Mutating a nanobody against a C2H2-type domain-containing protein

The target is a C2H2-type domain-containing protein from Actinomycetes.

Target sequence: MTDEAARWDRYATLLPPAEAQEFTDCRQIGEQEAGLDLLVTTLLKHRVPISDTTRAEIAVAAEEWGVWGTLAPDLGRCVDGGPGDGSLKLIEQADAVRADPFVVVPWLACPRCDRTLARMHHREGWGDHSLGAIRYVLSDGDAPVGLFDRETLWDAVTELRSPCGRFAREPRY

Starting nanobody, numbered sequentially rather than by an antibody scheme: QLQLVESGGGLVQAGGSMRLSCAASRNIEAYENGWHRQAPGKQRELVAKILLDFIEYADSVKGRFTISRDNTKNTVYLQMNSLKVEDTAVYYCAAFNPVVNEYYWGQGTQVTVSS

The predicted pose of the binder on its target:
């Protein structure tokens, strides 16, 4: 079983049986974009609470499959189910940082520390930026500490949450 | 925080070659790395910069200078070939943080090209 399959199995448990089957079928036939649209639409329609962690993971899947821009508004409107395991959170409405020739958009955070993952776009020759992110920047506070691409996006998410885990704490004297 | 230390500068005859190095105190892969230079009485100017696959050179050095990076050593290089007297300057290593829109600079290293 792939990591994607395991994640999709978990998300399917959030859906009514018919939609859960259709969602699973989408992954099996290689229609992940349609499956993610069905997931978000169904969660919103039935007002299914989703944790911060689940919301953020669905956002990563949407970015991986090139549908984050389309699904972000509806995913943001899904009912808040609390922090979940507290390991991951979408950054609510972040302003883009313009850093010619790049545009950097804060995207995901570790809830317990200063670590963030941002989407990086390249400013195109006509003043626009690229439609999708060209890279993902892992930061520790203000310091960029890693660069990732779409193929390593889930590795970036793992690094975002690993050192902070559920139990990361400040040292005491 | 981030410290940049240049090395490799000195005196070289016109037509010669020289390699500058910039050692960073931490991983700089996510920074835009660059070299700038300042000749006496002139403003600091970009020489070369690199981020990922995006490399840019000043027109005056294209074909003669090559920027490169070794991420395992946190080091940025400037290979300078076919040096001209006009290349005489203090060369500064730069790292640009695109997350907070900030520059970090090294102390500079003198390159003198004699005729």
């Amino acid at each position: 079983m792939t990591d994607e399959a395991a994640r999709w199995d978990r998300y399917a448990t959030l859906l009514p049986p018919a939609e859960a089957q259709e969602f699973t079928d989408c992954r099996q036939i290689g229609e992940q974009e349609a499956g993610l649209d069905l997931l978000v639409t169904t969660l919103l329609k039935h007002r299914v609470p989703i944790s911060d962690t689940t919301r953020a993971e669905i956002a990563v899947a949407a970015e991986e499959w090139g549908v984050w821009g389309t699904l972000a508004p509806d995913l943001g409107r899904c009912v808040d189910g609390g922090p979940g395991d507290g390991s991951l959170k979408l950054i609510e409405q972040a302003d883009a940082v313009r850093a010619d020739p790049f545009v950097v958009v804060p995207w995901l955070a570790c809830p317990r520390c200063d670590r963030t993952l941002a989407r990086m776009h390249h400013r195109e020759g006509w003043g626009d930026h690229s439609l999708g992110a060209i890279r993902y920047v892992l930061s520790d506070g203000d310091a960029p500490v890693g660069l990732f691409d779409r193929e390593t996006l889930w590795d970036a998410v793992t690094e975002l949450r690993s050192p902070c885990g559920r139990f990361a704490r400040e040292p005491r004297y | 925080q981030l410290q940049l230390v240049e090395s490799g500068g000195g005196l070289v005859q016109a037509g010669g070659s020289m390699r500058l190095s910039c050692a960073a105190s931490r991983n700089i892969e996510a920074y835009e790395n660059g070299w700038h230079r300042q000749a006496p009485g002139k403003q600091r100017e970009l020489v070369a910069k690199i981020l990922l696959d995006f490399i840019e050179y000043a027109d005056s050095v294209k074909g003669r200078f090559t920027i490169s990076r070794d991420n395992t050593k946190n080091t940025v290089y400037l290979q300078m070939n076919s040096l001209k007297v006009e290349d005489t300057a203090v060369y500064y290593c730069a790292a640009f943080n695109p997350v907070v829109n900030e520059y970090y600079w090294g102390q500079g290293t003198q390159v003198t090209v004699s005729s």

Every structure and every mutation's effect is inferred from computer predictions, not measured.

1. The binder's A30, in CDR1, touches target P144 and L147. Its N97, in CDR3, touches P144 and hydrogen-bonds to the target's D142 backbone. True or false: A30→L + N97→H would cost some binding? Result: True, predicted binding falls, and the starting design remains the parent. The variant cannot be placed reliably, so contacts cannot show which mutation is responsible.

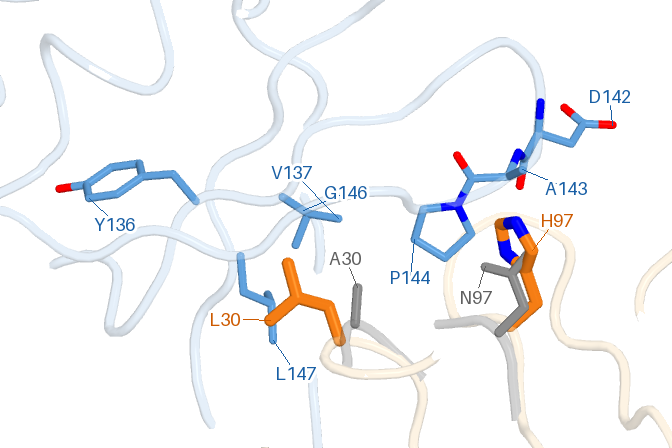
A30→L + N97→H overlaid on the parent's pose, with old side chains gray, new ones orange, and target residues, including D142, P144 and L147, blue. The close-ups each come from a single predicted structure, whose polar contacts are dashed; the discussion ignores those that don't recur across predictions.

2. In CDR1, N27 makes no lasting contact, while Y31 rests on target P144. Is binding impaired by N27→L + Y31→R? Result: Yes, it is predicted to be impaired, and the parent stays. No dependable binding mode emerges. Aromatic rings pack well against proline, so losing the tyrosine may contribute.

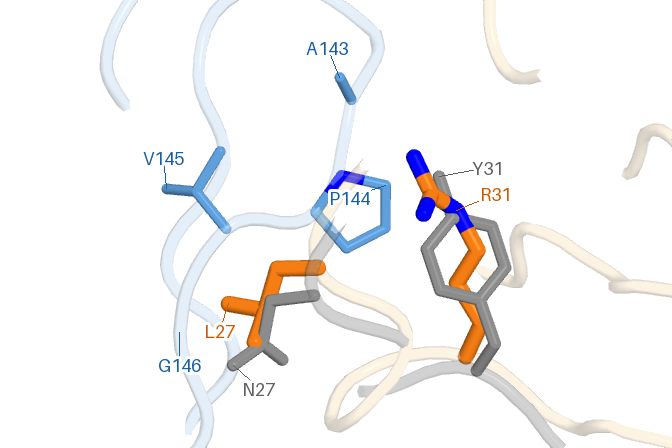
N27→L + Y31→R, with target residues A143 to G146.

3. V99, in CDR3, also lies against target P144. Would you expect V99→I to destabilise the complex? Result: No, modelled stability stays about the same, and valine is kept. Isoleucine reaches target V137 as well as P144, but its extra carbon apparently adds little.

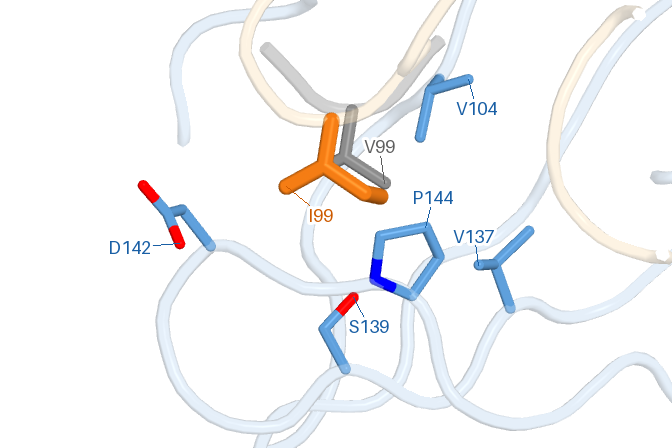
V99→I beside target V137 and P144.

4. F54, in CDR2, meets target H122 and I134, and V100, in CDR3, meets target D142. Does F54→Y + V100→I improve binding? Result: Yes, the predicted gain is large, and this becomes the parent. Y54 lies against target P101 and F102, while I100 stays on D142. Binder L52 leaves target L147 and gains F102 and M120, and binder E29 replaces A30 on L147. Better packing around F102 may explain the gain, though neither mutation is tested alone.

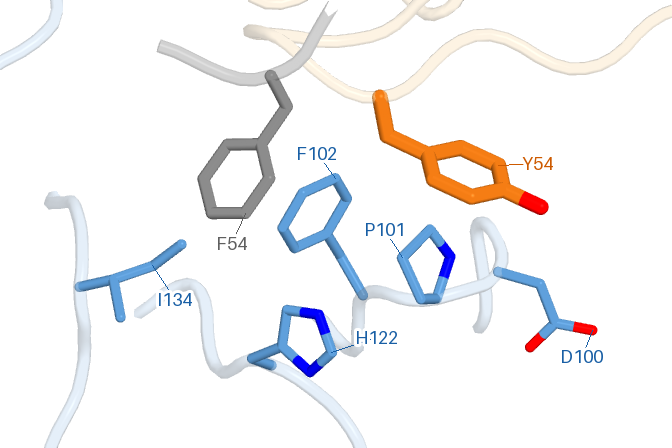
F54→Y among target P101, F102, H122 and I134.

5. In this parent, binder V99 touches target V137. True or false: V99→F would weaken binding? Result: True, computed binding drops, and valine stays. Phenylalanine reaches target V97, V104, V137 and P144, but binder F96 loses target V97 and A99, and binder P98 trades V104 for A99. The ring probably makes its contacts at its neighbours' expense.

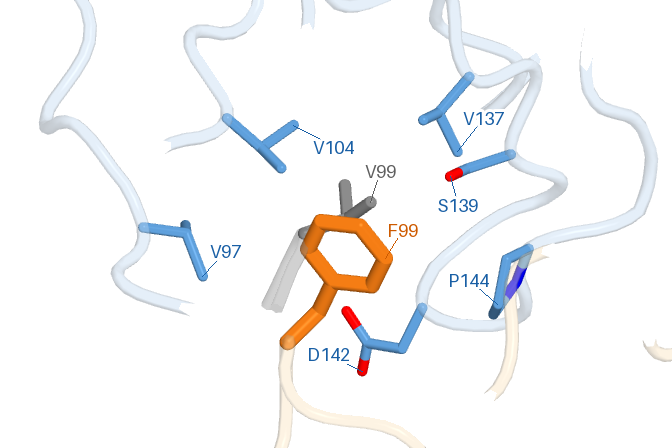
V99→F with target V97, V104, V137 and P144.

6. In CDR1, R26 grazes target A143, and E32 grazes target A99 and D100. Binder N97 holds the D142 backbone and P144. Is binding impaired by R26→E + E32→V + N97→W? Result: Yes, severely in the prediction, and all are discarded. E26 and V32 make no stable contact. W97 keeps the old contacts and adds target V137, but binder L52 loses target M120, and binder F96 loses V97 and A99. Tryptophan's bulk may disturb the fit, although the charge changes could also matter.

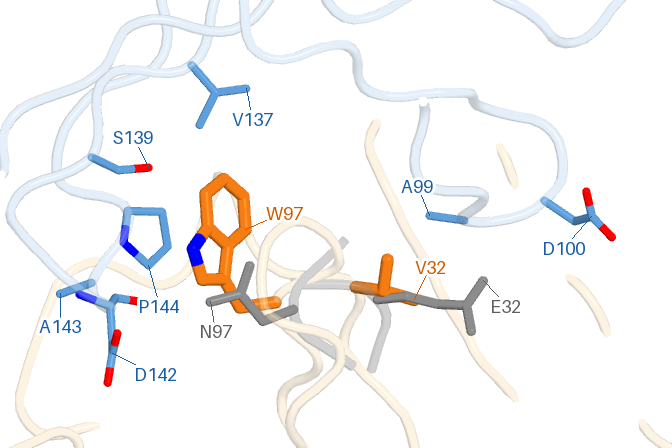
E32→V + N97→W with target A99, D100, V137, D142 and P144.

7. L52, in CDR2, contacts target F102, M120 and R135, and P98, in CDR3, contacts target V104. Would you expect L52→V + P98→V to destabilise the complex? Result: No, predicted stability is roughly unchanged, and the parent stays. The binder shifts, placing V52 on target R135 and L147 and V98 on A99 and V104, while binder F96 and V99 each lose a partner. Gains and losses may cancel.

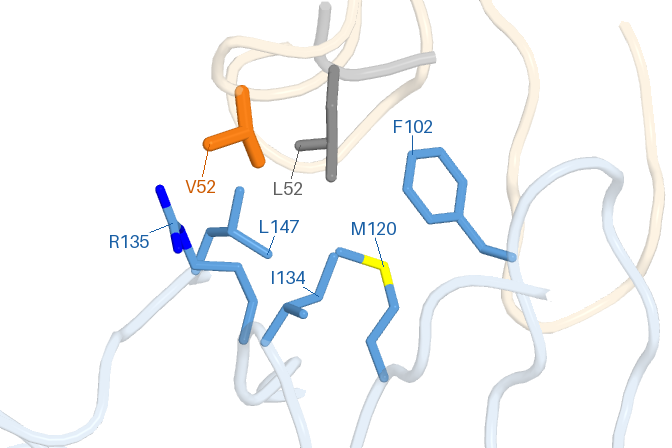
L52→V near target F102, M120, R135 and L147.

8. In CDR2, L51 and Y54 both touch target F102, and Y54 also touches P101. Does L51→I + Y54→I improve binding? Result: No, modelled binding is far worse, and the pair is dropped. I51 keeps F102, but I54 has no steady partner, and binder E29, L52 and F96 lose contacts too. A short, branched side chain at 54 may lack the necessary reach.

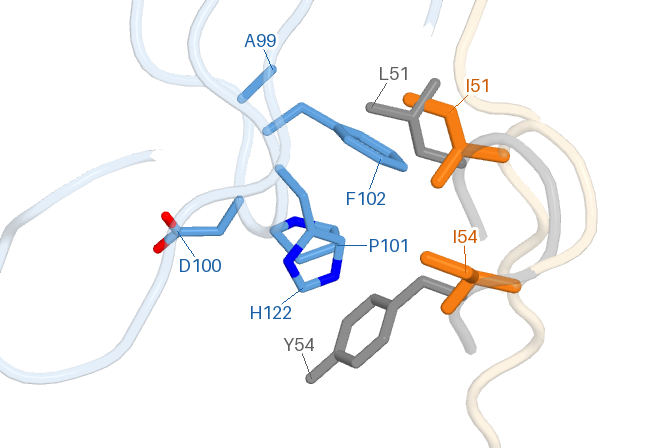
L51→I + Y54→I beside target P101 and F102.

9. Binder E29 touches target L147, Y31 touches P144, and Y54 touches P101 and F102. True or false: E29→S + Y31→W + Y54→F would cost binding? Result: True, the predicted loss is large, and the parent stands. No trustworthy pose is found. Removing the hydroxyl introduced in trial 4 may contribute, but the CDR1 mutations could equally be responsible.

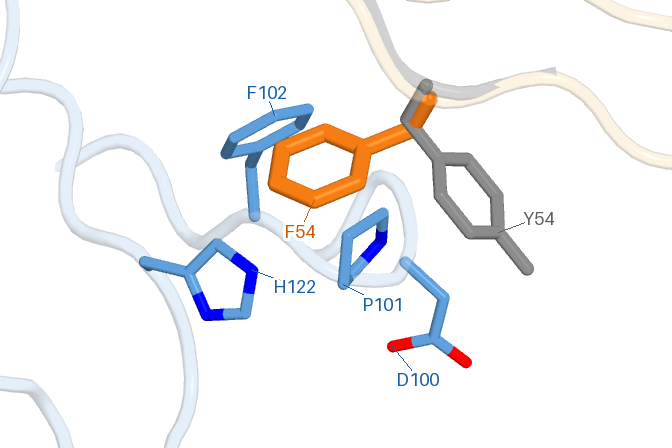
Y54→F overlaid on the parent's pose, with target P101, F102 and H122.

10. Binder L52 sits on target F102, M120 and R135. In CDR3, P98 sits on target V104 and N101 on target V97. Is binding impaired by L52→A + P98→V + N101→G? Result: Not at all; predicted binding is enhanced, giving a new parent. A52 and G101 only brush the target, while V98 nestles among target A99, V104, M120 and V137. Binder K49 gains a hydrogen bond to the target's D100 backbone, and binder D53 a salt bridge with R135. Trial 7 included V98 without a gain, so the smaller residues at 52 or 101 may let the binder settle more favourably.

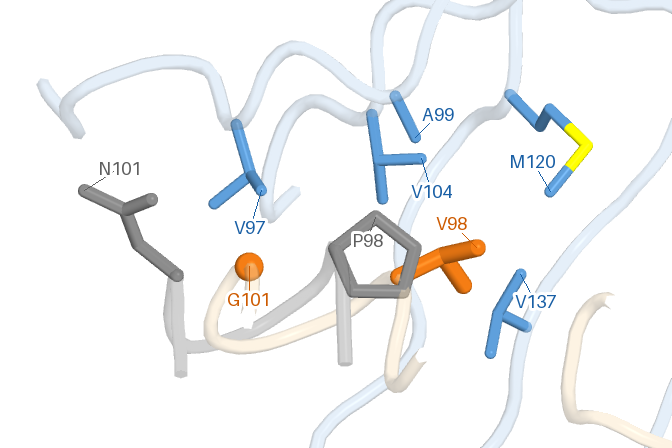
P98→V + N101→G with target V97, A99, V104, M120 and V137.

11. Binder A30 now touches target P144 and G146, and A52 skims target R135 and L147. Would you expect A30→M + A52→V to destabilise the complex? Result: Yes, it is predicted to be less stable, so both alanines stay. M30 adds target V145, and V52 meets M120 and R135. However, binder V98 loses target A99, and Y54 exchanges H122 and I134 for P101. The added bulk may displace more useful packing.

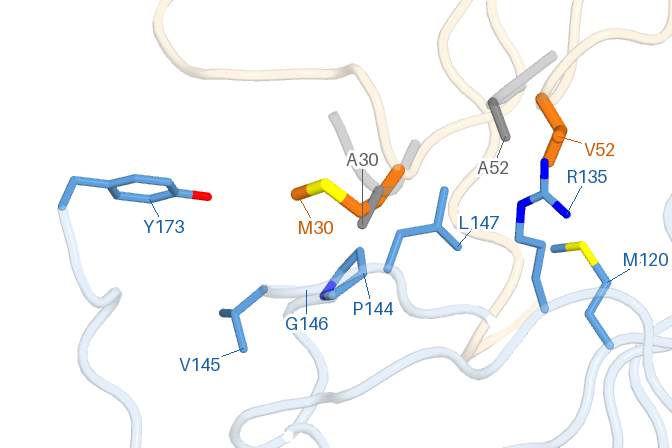
A30→M + A52→V with target M120, R135 and P144 to L147.

12. Binder A52 lies near target R135 and L147, Y54 now contacts F102, H122 and I134, and N97 engages D142 and P144. Does A52→E + Y54→V + N97→Y improve binding? Result: No, expected binding is far worse, and the parent is retained. Without a reliable pose the cause is unclear, though shortening 54 and enlarging 97 echo trials 8 and 6.

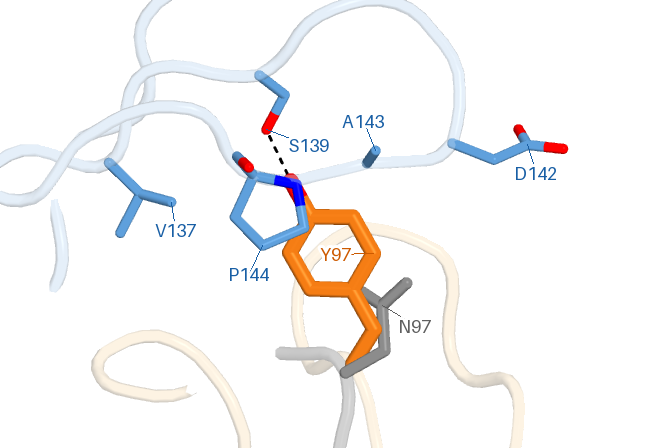
N97→Y near target V137, D142 and P144.

13. The parent's Y54 rests against target F102, H122 and I134. True or false: Y54→M would sacrifice some binding? Result: False; predicted binding is about the same, and tyrosine is kept. Methionine contacts target F102, I134 and R135, while binder A30 gains V145 and L51 gains L147. Here a long, flexible side chain can apparently replace both ring and hydroxyl.

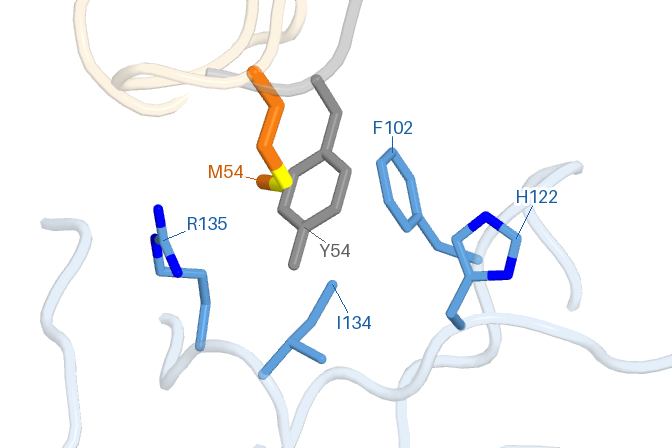
Y54→M among target F102, H122, I134 and R135.

14. Binder E32 only brushes the target stretch from A99 to F102. Is binding impaired by E32→M? Result: No, computed binding is enhanced, and this becomes the parent. M32 packs against target A99 and F102, and binder Y54 trades H122 and I134 for P101. Methionine probably suits this nonpolar patch, and it removes a negative charge near target D100.

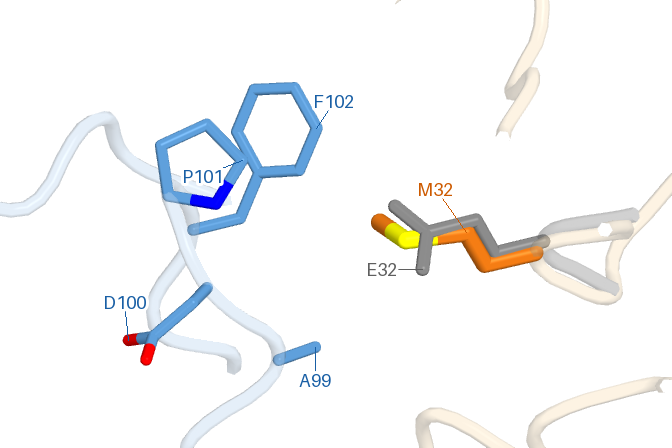
E32→M beside target A99, D100, P101 and F102.

15. Binder V99 now lies against target S139 and P144. Would you expect V99→Y to destabilise the complex? Result: Yes, the modelled complex is less stable, and valine remains. Tyrosine hydrogen-bonds to target T116 and touches A118, S139 and D142, but leaves P144. As in trial 5, an aromatic ring seems to fit poorly despite its wider reach.

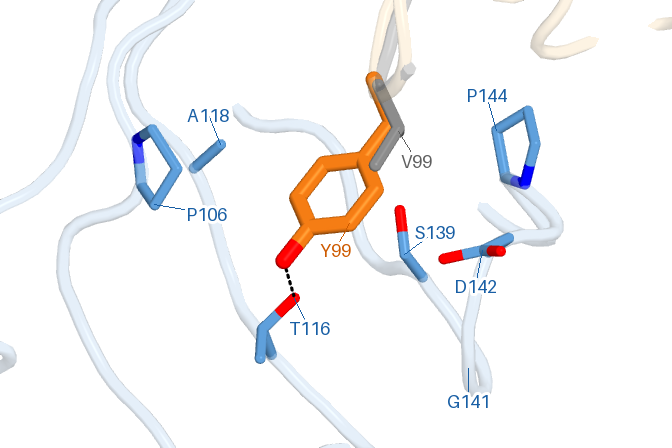
V99→Y with target T116, A118, S139, D142 and P144.

16. Binder Y31 still rests on target P144. Does Y31→I improve binding? Result: No, predicted binding worsens, and tyrosine stays. Isoleucine also touches P144, so the contacts do not explain the loss. A flat ring may simply cover proline better.

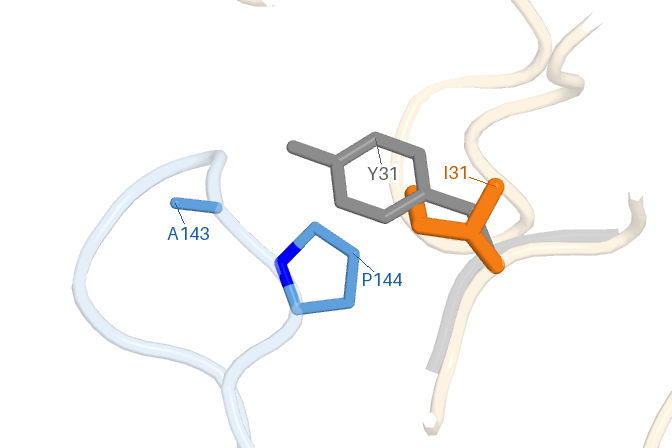
Y31→I beside target A143 and P144.

The best design comes from trial 14 and carries E32→M + L52→A + F54→Y + P98→V + V100→I + N101→G. It is predicted to bind far better than the start, with a confidently modelled interface.

Final sequence: QLQLVESGGGLVQAGGSMRLSCAASRNIEAYMNGWHRQAPGKQRELVAKILADYIEYADSVKGRFTISRDNTKNTVYLQMNSLKVEDTAVYYCAAFNVVIGEYYWGQGTQVTVSS

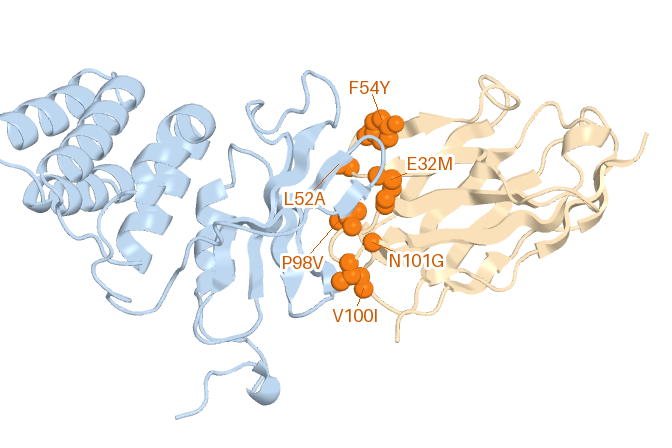
The final complex, with the target pale blue, the binder pale orange and the mutated side chains as orange spheres.

The predictions favour a binder that covers the target's strands and adjoining loops with mostly nonpolar side chains. Binder M32, L51 and Y54 gather around target F102. Position 32 prefers methionine to glutamate, and 54 accepts tyrosine or methionine. Binder F96 covers target A99, and V98 spans A99, V104, M120 and V137. Target P144 is met by a small A30, a tyrosine at 31 and valine or isoleucine at 99, with binder I100 alongside on D142. Polar anchors complete the interface: binder N97 and K49 bond to the target backbone at D142 and D100, and D53 pairs with target R135.

The predictions disfavour aromatic rings at binder position 99 and isoleucine at 31. Less certainly, because these mutations come in combinations, they favour small residues at 52 and 101 and argue against enlarging 30 or 97, or placing a short, branched residue at 54.